The binder covers a hollow on a bacterial peptidyl-prolyl cis-trans isomerase, where strands supply a largely nonpolar floor, a short helix presents a tryptophan, and polar and charged side chains line the rim. All structures and effects here are computed, with each outcome decided by a prediction and none by experiment.

The target sequence is: MPKQAILHTNRGAITVDLFPDHAPETVANFTGLATGEKSYDDGRGRSGPFYDGLVFHRIIDGFMIQGGCPTGTGTGGPGYTFKDEPHPELTFDKPYLLAMANAGPGTNGSQFFITVGKTPWLNFKHTIFGEVADQAGREIVDAIGKAPTGPGDRPLEDVVIERLEVVDN

The starting design, a 63-residue minibinder, is: MEEKLVYKDKDFNFKIYLLEDGRFKIVYGDGDDYEPFVMKLDEDMDDSQLKWFRSILESFEKR

The two are predicted to dock like this:
């Protein structure tokens, strides 16, 4: 299984370590969507690399940056849902964790978030499936978190994932 | 202890209450199935999180 991904954004590249041993189906879904190897129906007729060109549509400094919605609104997904994969060893006890957004139990799709602060009230409600790998990436995540936002916590200027690269080590 | 709802997240299923003693109580879902999370300003938060919670309070106080 892939161990890393790189989010090439218009604000810099964010390298994340993935946790395939803790969240195997979640990592397989994320990487499969990223490469385009996983089939999806986003309601828009797209195919191929799912995350390329998508935005971080919701940003709250001190909380998280959220993206991976194919419509950029927070309401979209890949046309399917799958189970949660919480792990007793993985808690929101530090920033820079990569986790799945959801609309309640078992509703994981494509949306994810990267934390910019501790969020322990989310423990075991969201699958943690990775973390930012290095200081350069943590600085870029912090800078994205500080981007000016308007209504709905939406960045005033789009923060775009230009390419999401899966790294097989 | 009296608590005031100061924040309801739009996408994540949690609410933040201000307690009479100045602590924050964070409740996921309806609170029936989950232990609430209680945090002190300054002791449990980094600078960005402090700014976020302070902005929540400022917005609440203007109502």
């Amino acid at each position: 299984m892939p161990k890393q991904a790189i989010l090439h954004t218009n604000r810099g590249a964010i390298t994340v370590d993935l946790f395939p041993d803790h969240a195997p189906e979640t990592v397989a879904n994320f990487t499969g969507l990223a490469t385009g190897e996983k089939s999806y129906d986003d309601g828009r007729g797209r195919s191929g690399p799912f995350y390329d060109g998508l935005v971080f549509h919701r940003i709250i400094d001190g909380f998280m940056i959220q993206g991976g919605c194919p419509t950029g609104t927070g309401t979209g997904g890949p046309g399917y849902t799958f189970k949660d994969e919480p792990h007793p060893e993985l808690t929101f006890d530090k920033p820079y964790l990569l986790a799945m957004a959801n609309a309640g139990p078992g509703t994981n799709g494509s949306q994810f978030f990267i934390t910019v602060g501790k969020t322990p009230w989310l423990n075991f409600k969201h699958t943690i499936f990775g973390e930012v790998a290095d200081q350069a990436g943590r600085e870029i995540v912090d800078a994205i978190g500080k981007a000016p936002t308007g209504p709905g916590d939406r960045p005033l200027e789009d923060v775009v994932i230009e390419r999401l690269e899966v790294v097989d080590n | 202890m009296e608590e005031k709802l100061v924040y309801k997240d739009k996408d994540f299923n949690f609410k933040i209450y201000l307690l009479e003693d100045g602590r924050f109580k964070i409740v996921y879902g309806d609170g029936d199935d989950y232990e609430p999370f209680v945090m002190k300003l300054d002791e449990d938060m980094d600078d960005s999180q402090l700014k976020w919670f302070r902005s929540i309070l400022e917005s609440f106080e203007k109502r």

A binder loop places Phe12 among target Phe63, Met64 and Phe113, while binder Asp9 and Asp11 pair with target Arg58. Binder Phe14, Ile26 and Trp52 meet target Trp121. Each mutant is compared with the baseline, the best design up to that point.

F12L is predicted to strengthen binding. The leucine keeps the phenylalanine's contacts with target Phe63, Met64, Phe113 and His126, trades Gln66 and Leu122 for Ala101, and adds a backbone hydrogen bond to His126. A smaller nonpolar group may let the loop settle more comfortably. This mutant becomes the baseline.

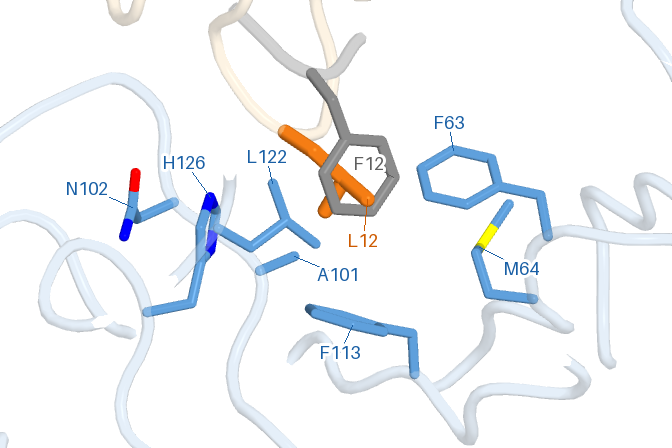
F12L near target Phe63, Met64, Phe113 and His126, with the old side chain gray, the new one orange and target residues blue. Here and below, any dashes link polar atoms that lie close in one sampled model; a bond that most other predictions lack is treated as absent in the text.

F14V is expected to be a much weaker binder. From the binder's second strand, Phe14 touches target Phe63, Trp121 and Leu122; with valine, the binder cannot be placed reliably. A short, branched side chain probably cannot span these three residues.

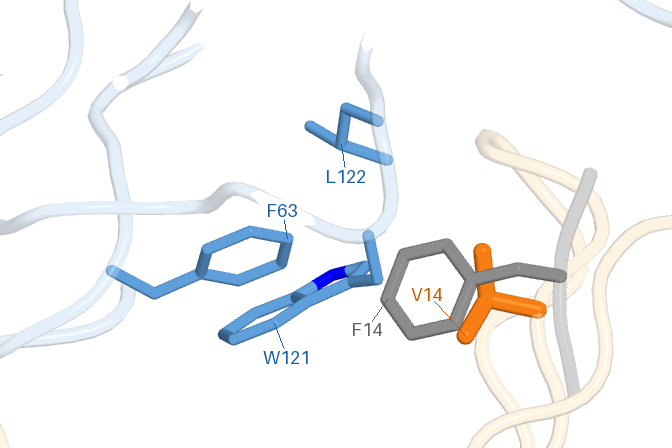
F14V beside target Phe63, Trp121 and Leu122.

Y28A+F53G is predicted to weaken binding greatly. Binder Tyr28 hydrogen-bonds to target Asn102 and lies against Gly104, Pro105 and Lys125, of which alanine retains only Lys125. Glycine removes binder Phe53's contact with target Trp121 and may also loosen the binder's helix. Either substitution could be responsible.

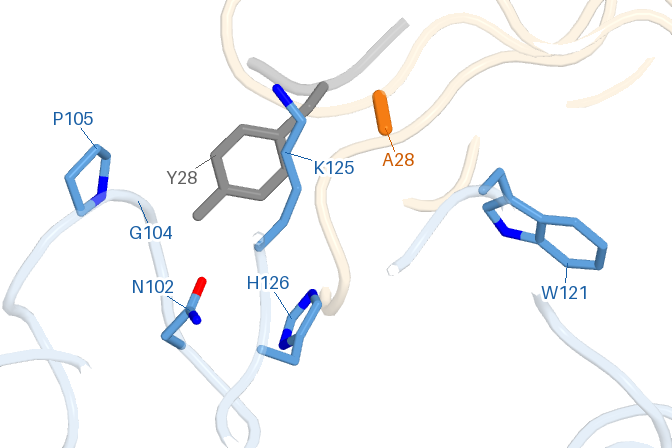
Y28A beside target Asn102, Gly104, Pro105 and Lys125.

With F14L, predicted binding is again far weaker. No dependable arrangement of the complex emerges once the ring against target Phe63, Trp121 and Leu122 is gone. Leucine is larger than valine and also nonpolar, so hydrophobicity alone appears insufficient here.

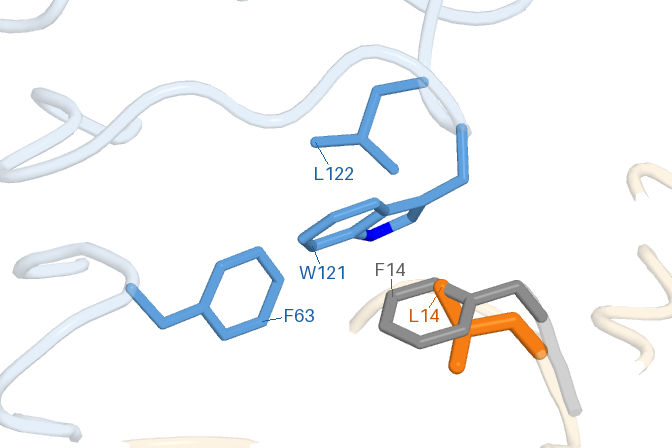
F14L beside target Phe63, Trp121 and Leu122.

F14Y is also expected to bind much more weakly. Tyrosine preserves the ring but touches only target Leu122, losing Phe63 and Trp121. The likely difficulty is its hydroxyl, which needs extra room and a polar partner in nonpolar surroundings.

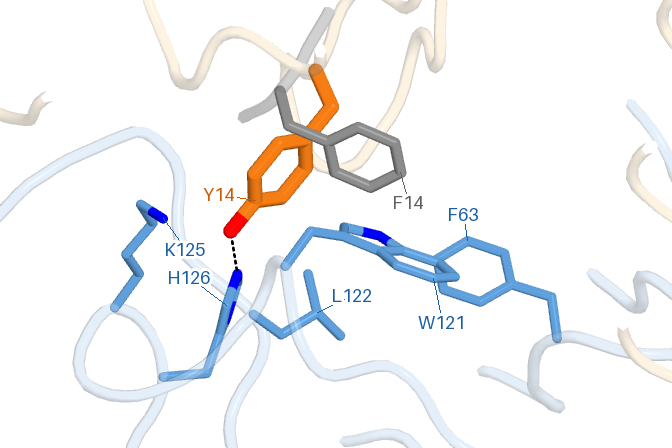
F14Y with target Phe63, Trp121, Leu122 and His126.

The substitution I26V is predicted to weaken binding. Both residues reach target Trp121 from the binder's third strand, but valine is one carbon smaller and may cover less of the indole ring.

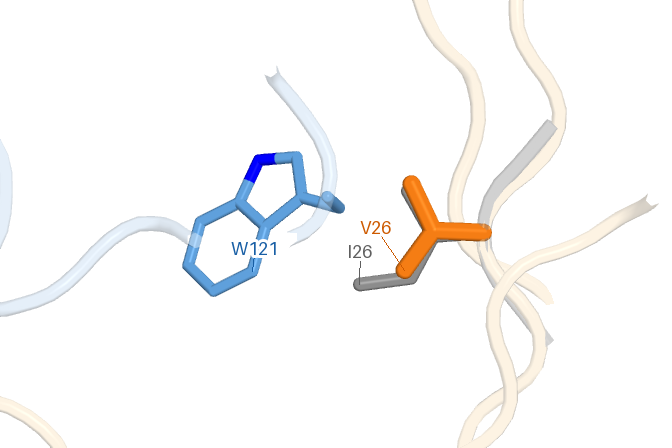
I26V beside target Trp121.

I26Q gives what is expected to be a far weaker binder. Glutamine still meets target Trp121, presumably at the cost of shielding a polar amide from water. Other contacts rearrange as well: binder Tyr28 leaves target Gly104 and Pro105 and hydrogen-bonds to the Lys125 backbone.

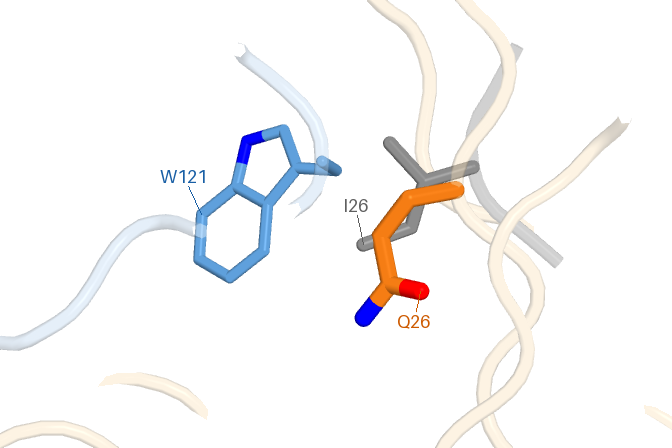
I26Q beside target Trp121.

For Y28P+W52F, the prediction is weaker binding. Proline, generally ill suited to a strand, gives up the tyrosine's hydrogen bond to target Asn102 and only grazes Trp121 and Lys125. Binder Phe52 retains the tryptophan's contacts with target Ile60, Phe63 and Trp121 and adds Gly62. The contacts cast suspicion on proline, although the pair does not isolate it.

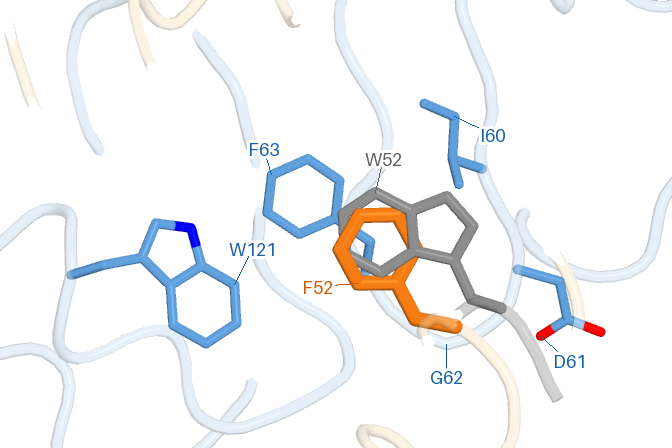
W52F with target Ile60, Gly62, Phe63 and Trp121.

D11M+S48G is expected to be a weaker binder. Methionine stays against target Arg58 and reaches Gly74, but lacks the aspartate's hydrogen bond to Gln66. In the binder's helix, glycine forfeits the serine's bonds to target Asp61 and Lys146. A new salt bridge from binder Lys51 to target Asp61 apparently does not compensate.

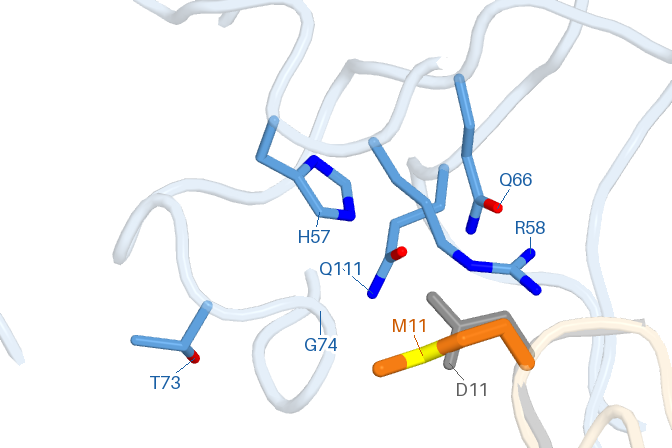
D11M with target Arg58, Gln66 and Gly74.

D9V+D11G is predicted to weaken binding sharply, and the complex has no trustworthy geometry. In the baseline, binder Asp9 forms a salt bridge with target Arg58, while binder Asp11 rests against that arginine and bonds to target Gln66. Removing both carboxylates may leave the loop unanchored.

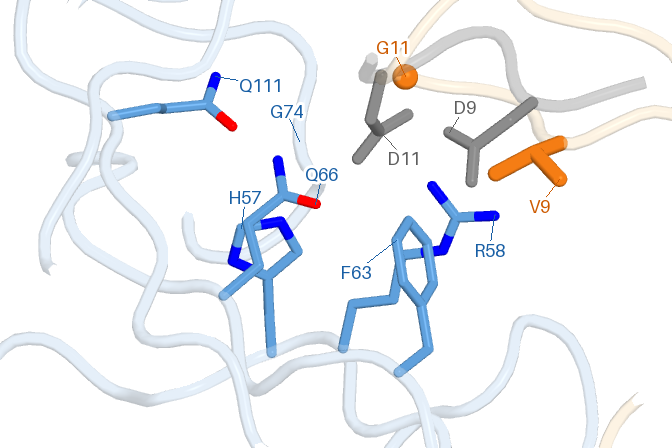
D9V+D11G near target His57, Arg58 and Gln66.

The mutant Y7W+L12V is expected to bind far more weakly. In the binder's first strand, tryptophan loses the tyrosine's hydrogen bond to target Arg58 and finds no lasting partner. Valine keeps only target His126 among the leucine's neighbors, which suggests that it is too short to reach the floor. The two losses cannot be weighed separately.

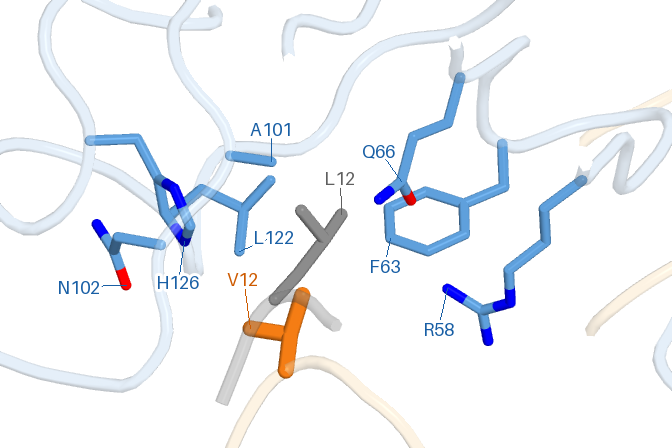
L12V with target Phe63, Ala101 and His126.

I26L is predicted to weaken binding. Contact with target Trp121 persists, while binder Tyr34 parts from target Pro105. The contacts explain little, but since leucine is an isomer of isoleucine, the position of the branch probably matters.

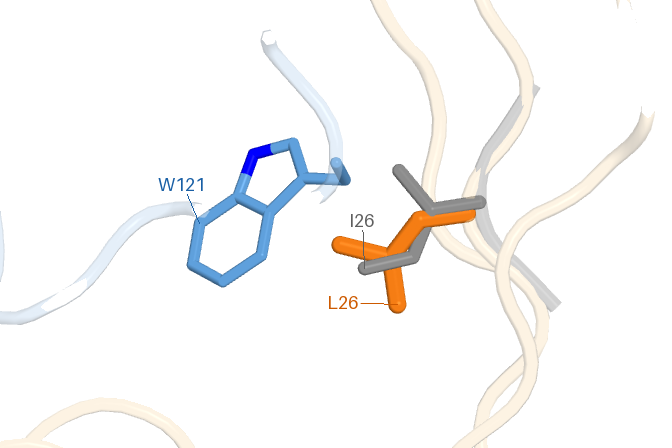
I26L beside target Trp121.

Y34W, too, is expected to be a weaker binder. This binder loop residue keeps target Lys125 but exchanges Pro105 for Phe124, and binder Tyr28 loses target Gly104 and Pro105. The larger ring may disturb the fit along that target loop, despite new contacts elsewhere.

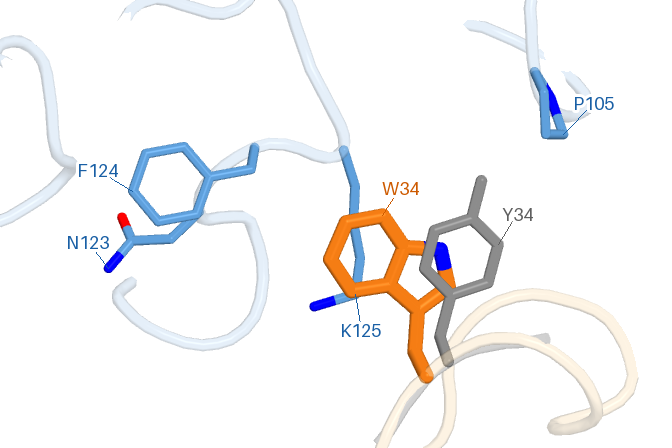
Y34W with target Pro105, Phe124 and Lys125.

With D11Y+F14G, predicted binding falls steeply, and the binder's placement becomes uncertain. The mutant lacks both the carboxylate that bonds to target Gln66 and the ring that meets Phe63, Trp121 and Leu122. The earlier substitutions of binder Phe14 suggest that glycine alone could suffice, so the tyrosine's effect is unknown.

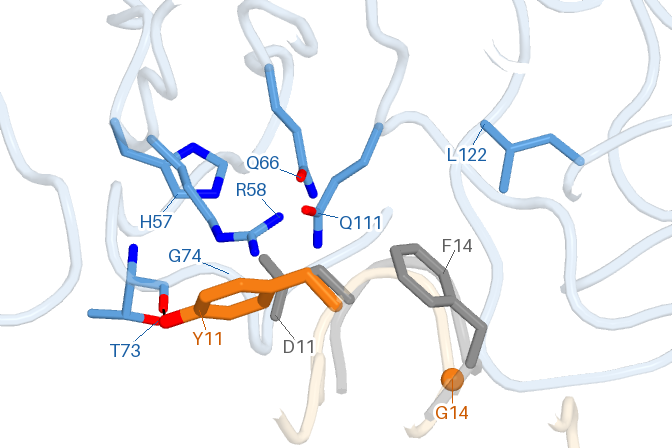
D11Y+F14G near target Arg58, Gln66 and Leu122.

D11Q+W52F is predicted to strengthen binding. The longer, neutral glutamine keeps the hydrogen bond to target Gln66 and the contact with Arg58, while adding a bond to His57 and touching Gly74. Binder Phe52 meets target Ile60, Phe63 and Trp121, as tryptophan does. Nearby, binder Ser48 exchanges its bond to target Lys146 for one to the Val116 backbone. Glutamine's reach is a plausible source of the gain, but neither substitution is tested alone. Both join F12L in the baseline.

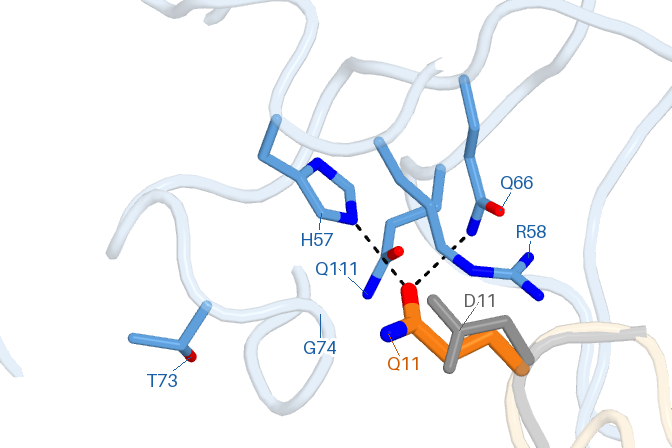
D11Q with target His57, Arg58, Gln66 and Gly74.

L12I is predicted to leave binding essentially unchanged. Isoleucine holds target Phe63, Met64, Phe113 and His126, keeps the backbone hydrogen bond, and swaps Ala101 for Leu122. The hollow seems to accept either isomer, and the baseline keeps leucine.

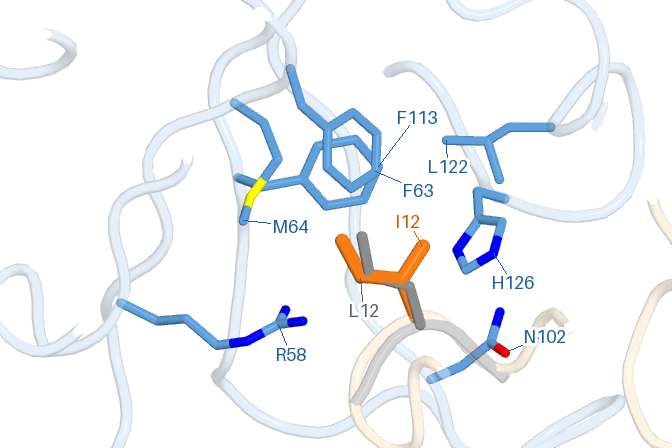
L12I with target Phe63, Met64, Phe113, Leu122 and His126.

The best design overall is therefore D11Q+F12L+W52F, which has a confidently modelled interface and is expected to be a much stronger binder than the starting design.

Its sequence is: MEEKLVYKDKQLNFKIYLLEDGRFKIVYGDGDDYEPFVMKLDEDMDDSQLKFFRSILESFEKR

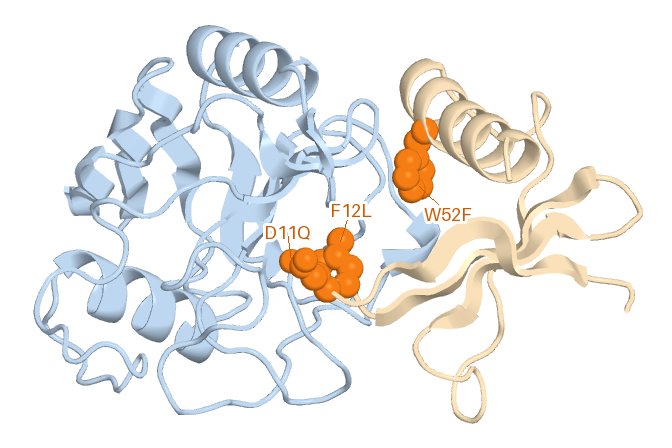
The final complex, with the target pale blue, the binder pale orange and the side chains of D11Q+F12L+W52F as orange spheres.

Against this target, the predictions favor a closely fitted nonpolar center. Binder position 12 does best with leucine or isoleucine against target Phe63, Met64 and Phe113. Around target Trp121, the preference is for phenylalanine at binder position 14 and isoleucine at 26, with an aromatic ring at 52, which is phenylalanine in the best design.

At the rim, where the evidence comes mostly from paired substitutions, the predictions favor binder Tyr7 and Asp9 as polar partners for target Arg58, and binder Gln11 for target His57 and Gln66. They also favor keeping binder Tyr28 and Tyr34 against target Pro105 and Lys125. The changes to avoid are aliphatic or hydroxyl-bearing replacements at binder position 14, a smaller, polar or differently branched residue at 26, tryptophan at 34, and combinations that replace contacting side chains with glycine, alanine or proline.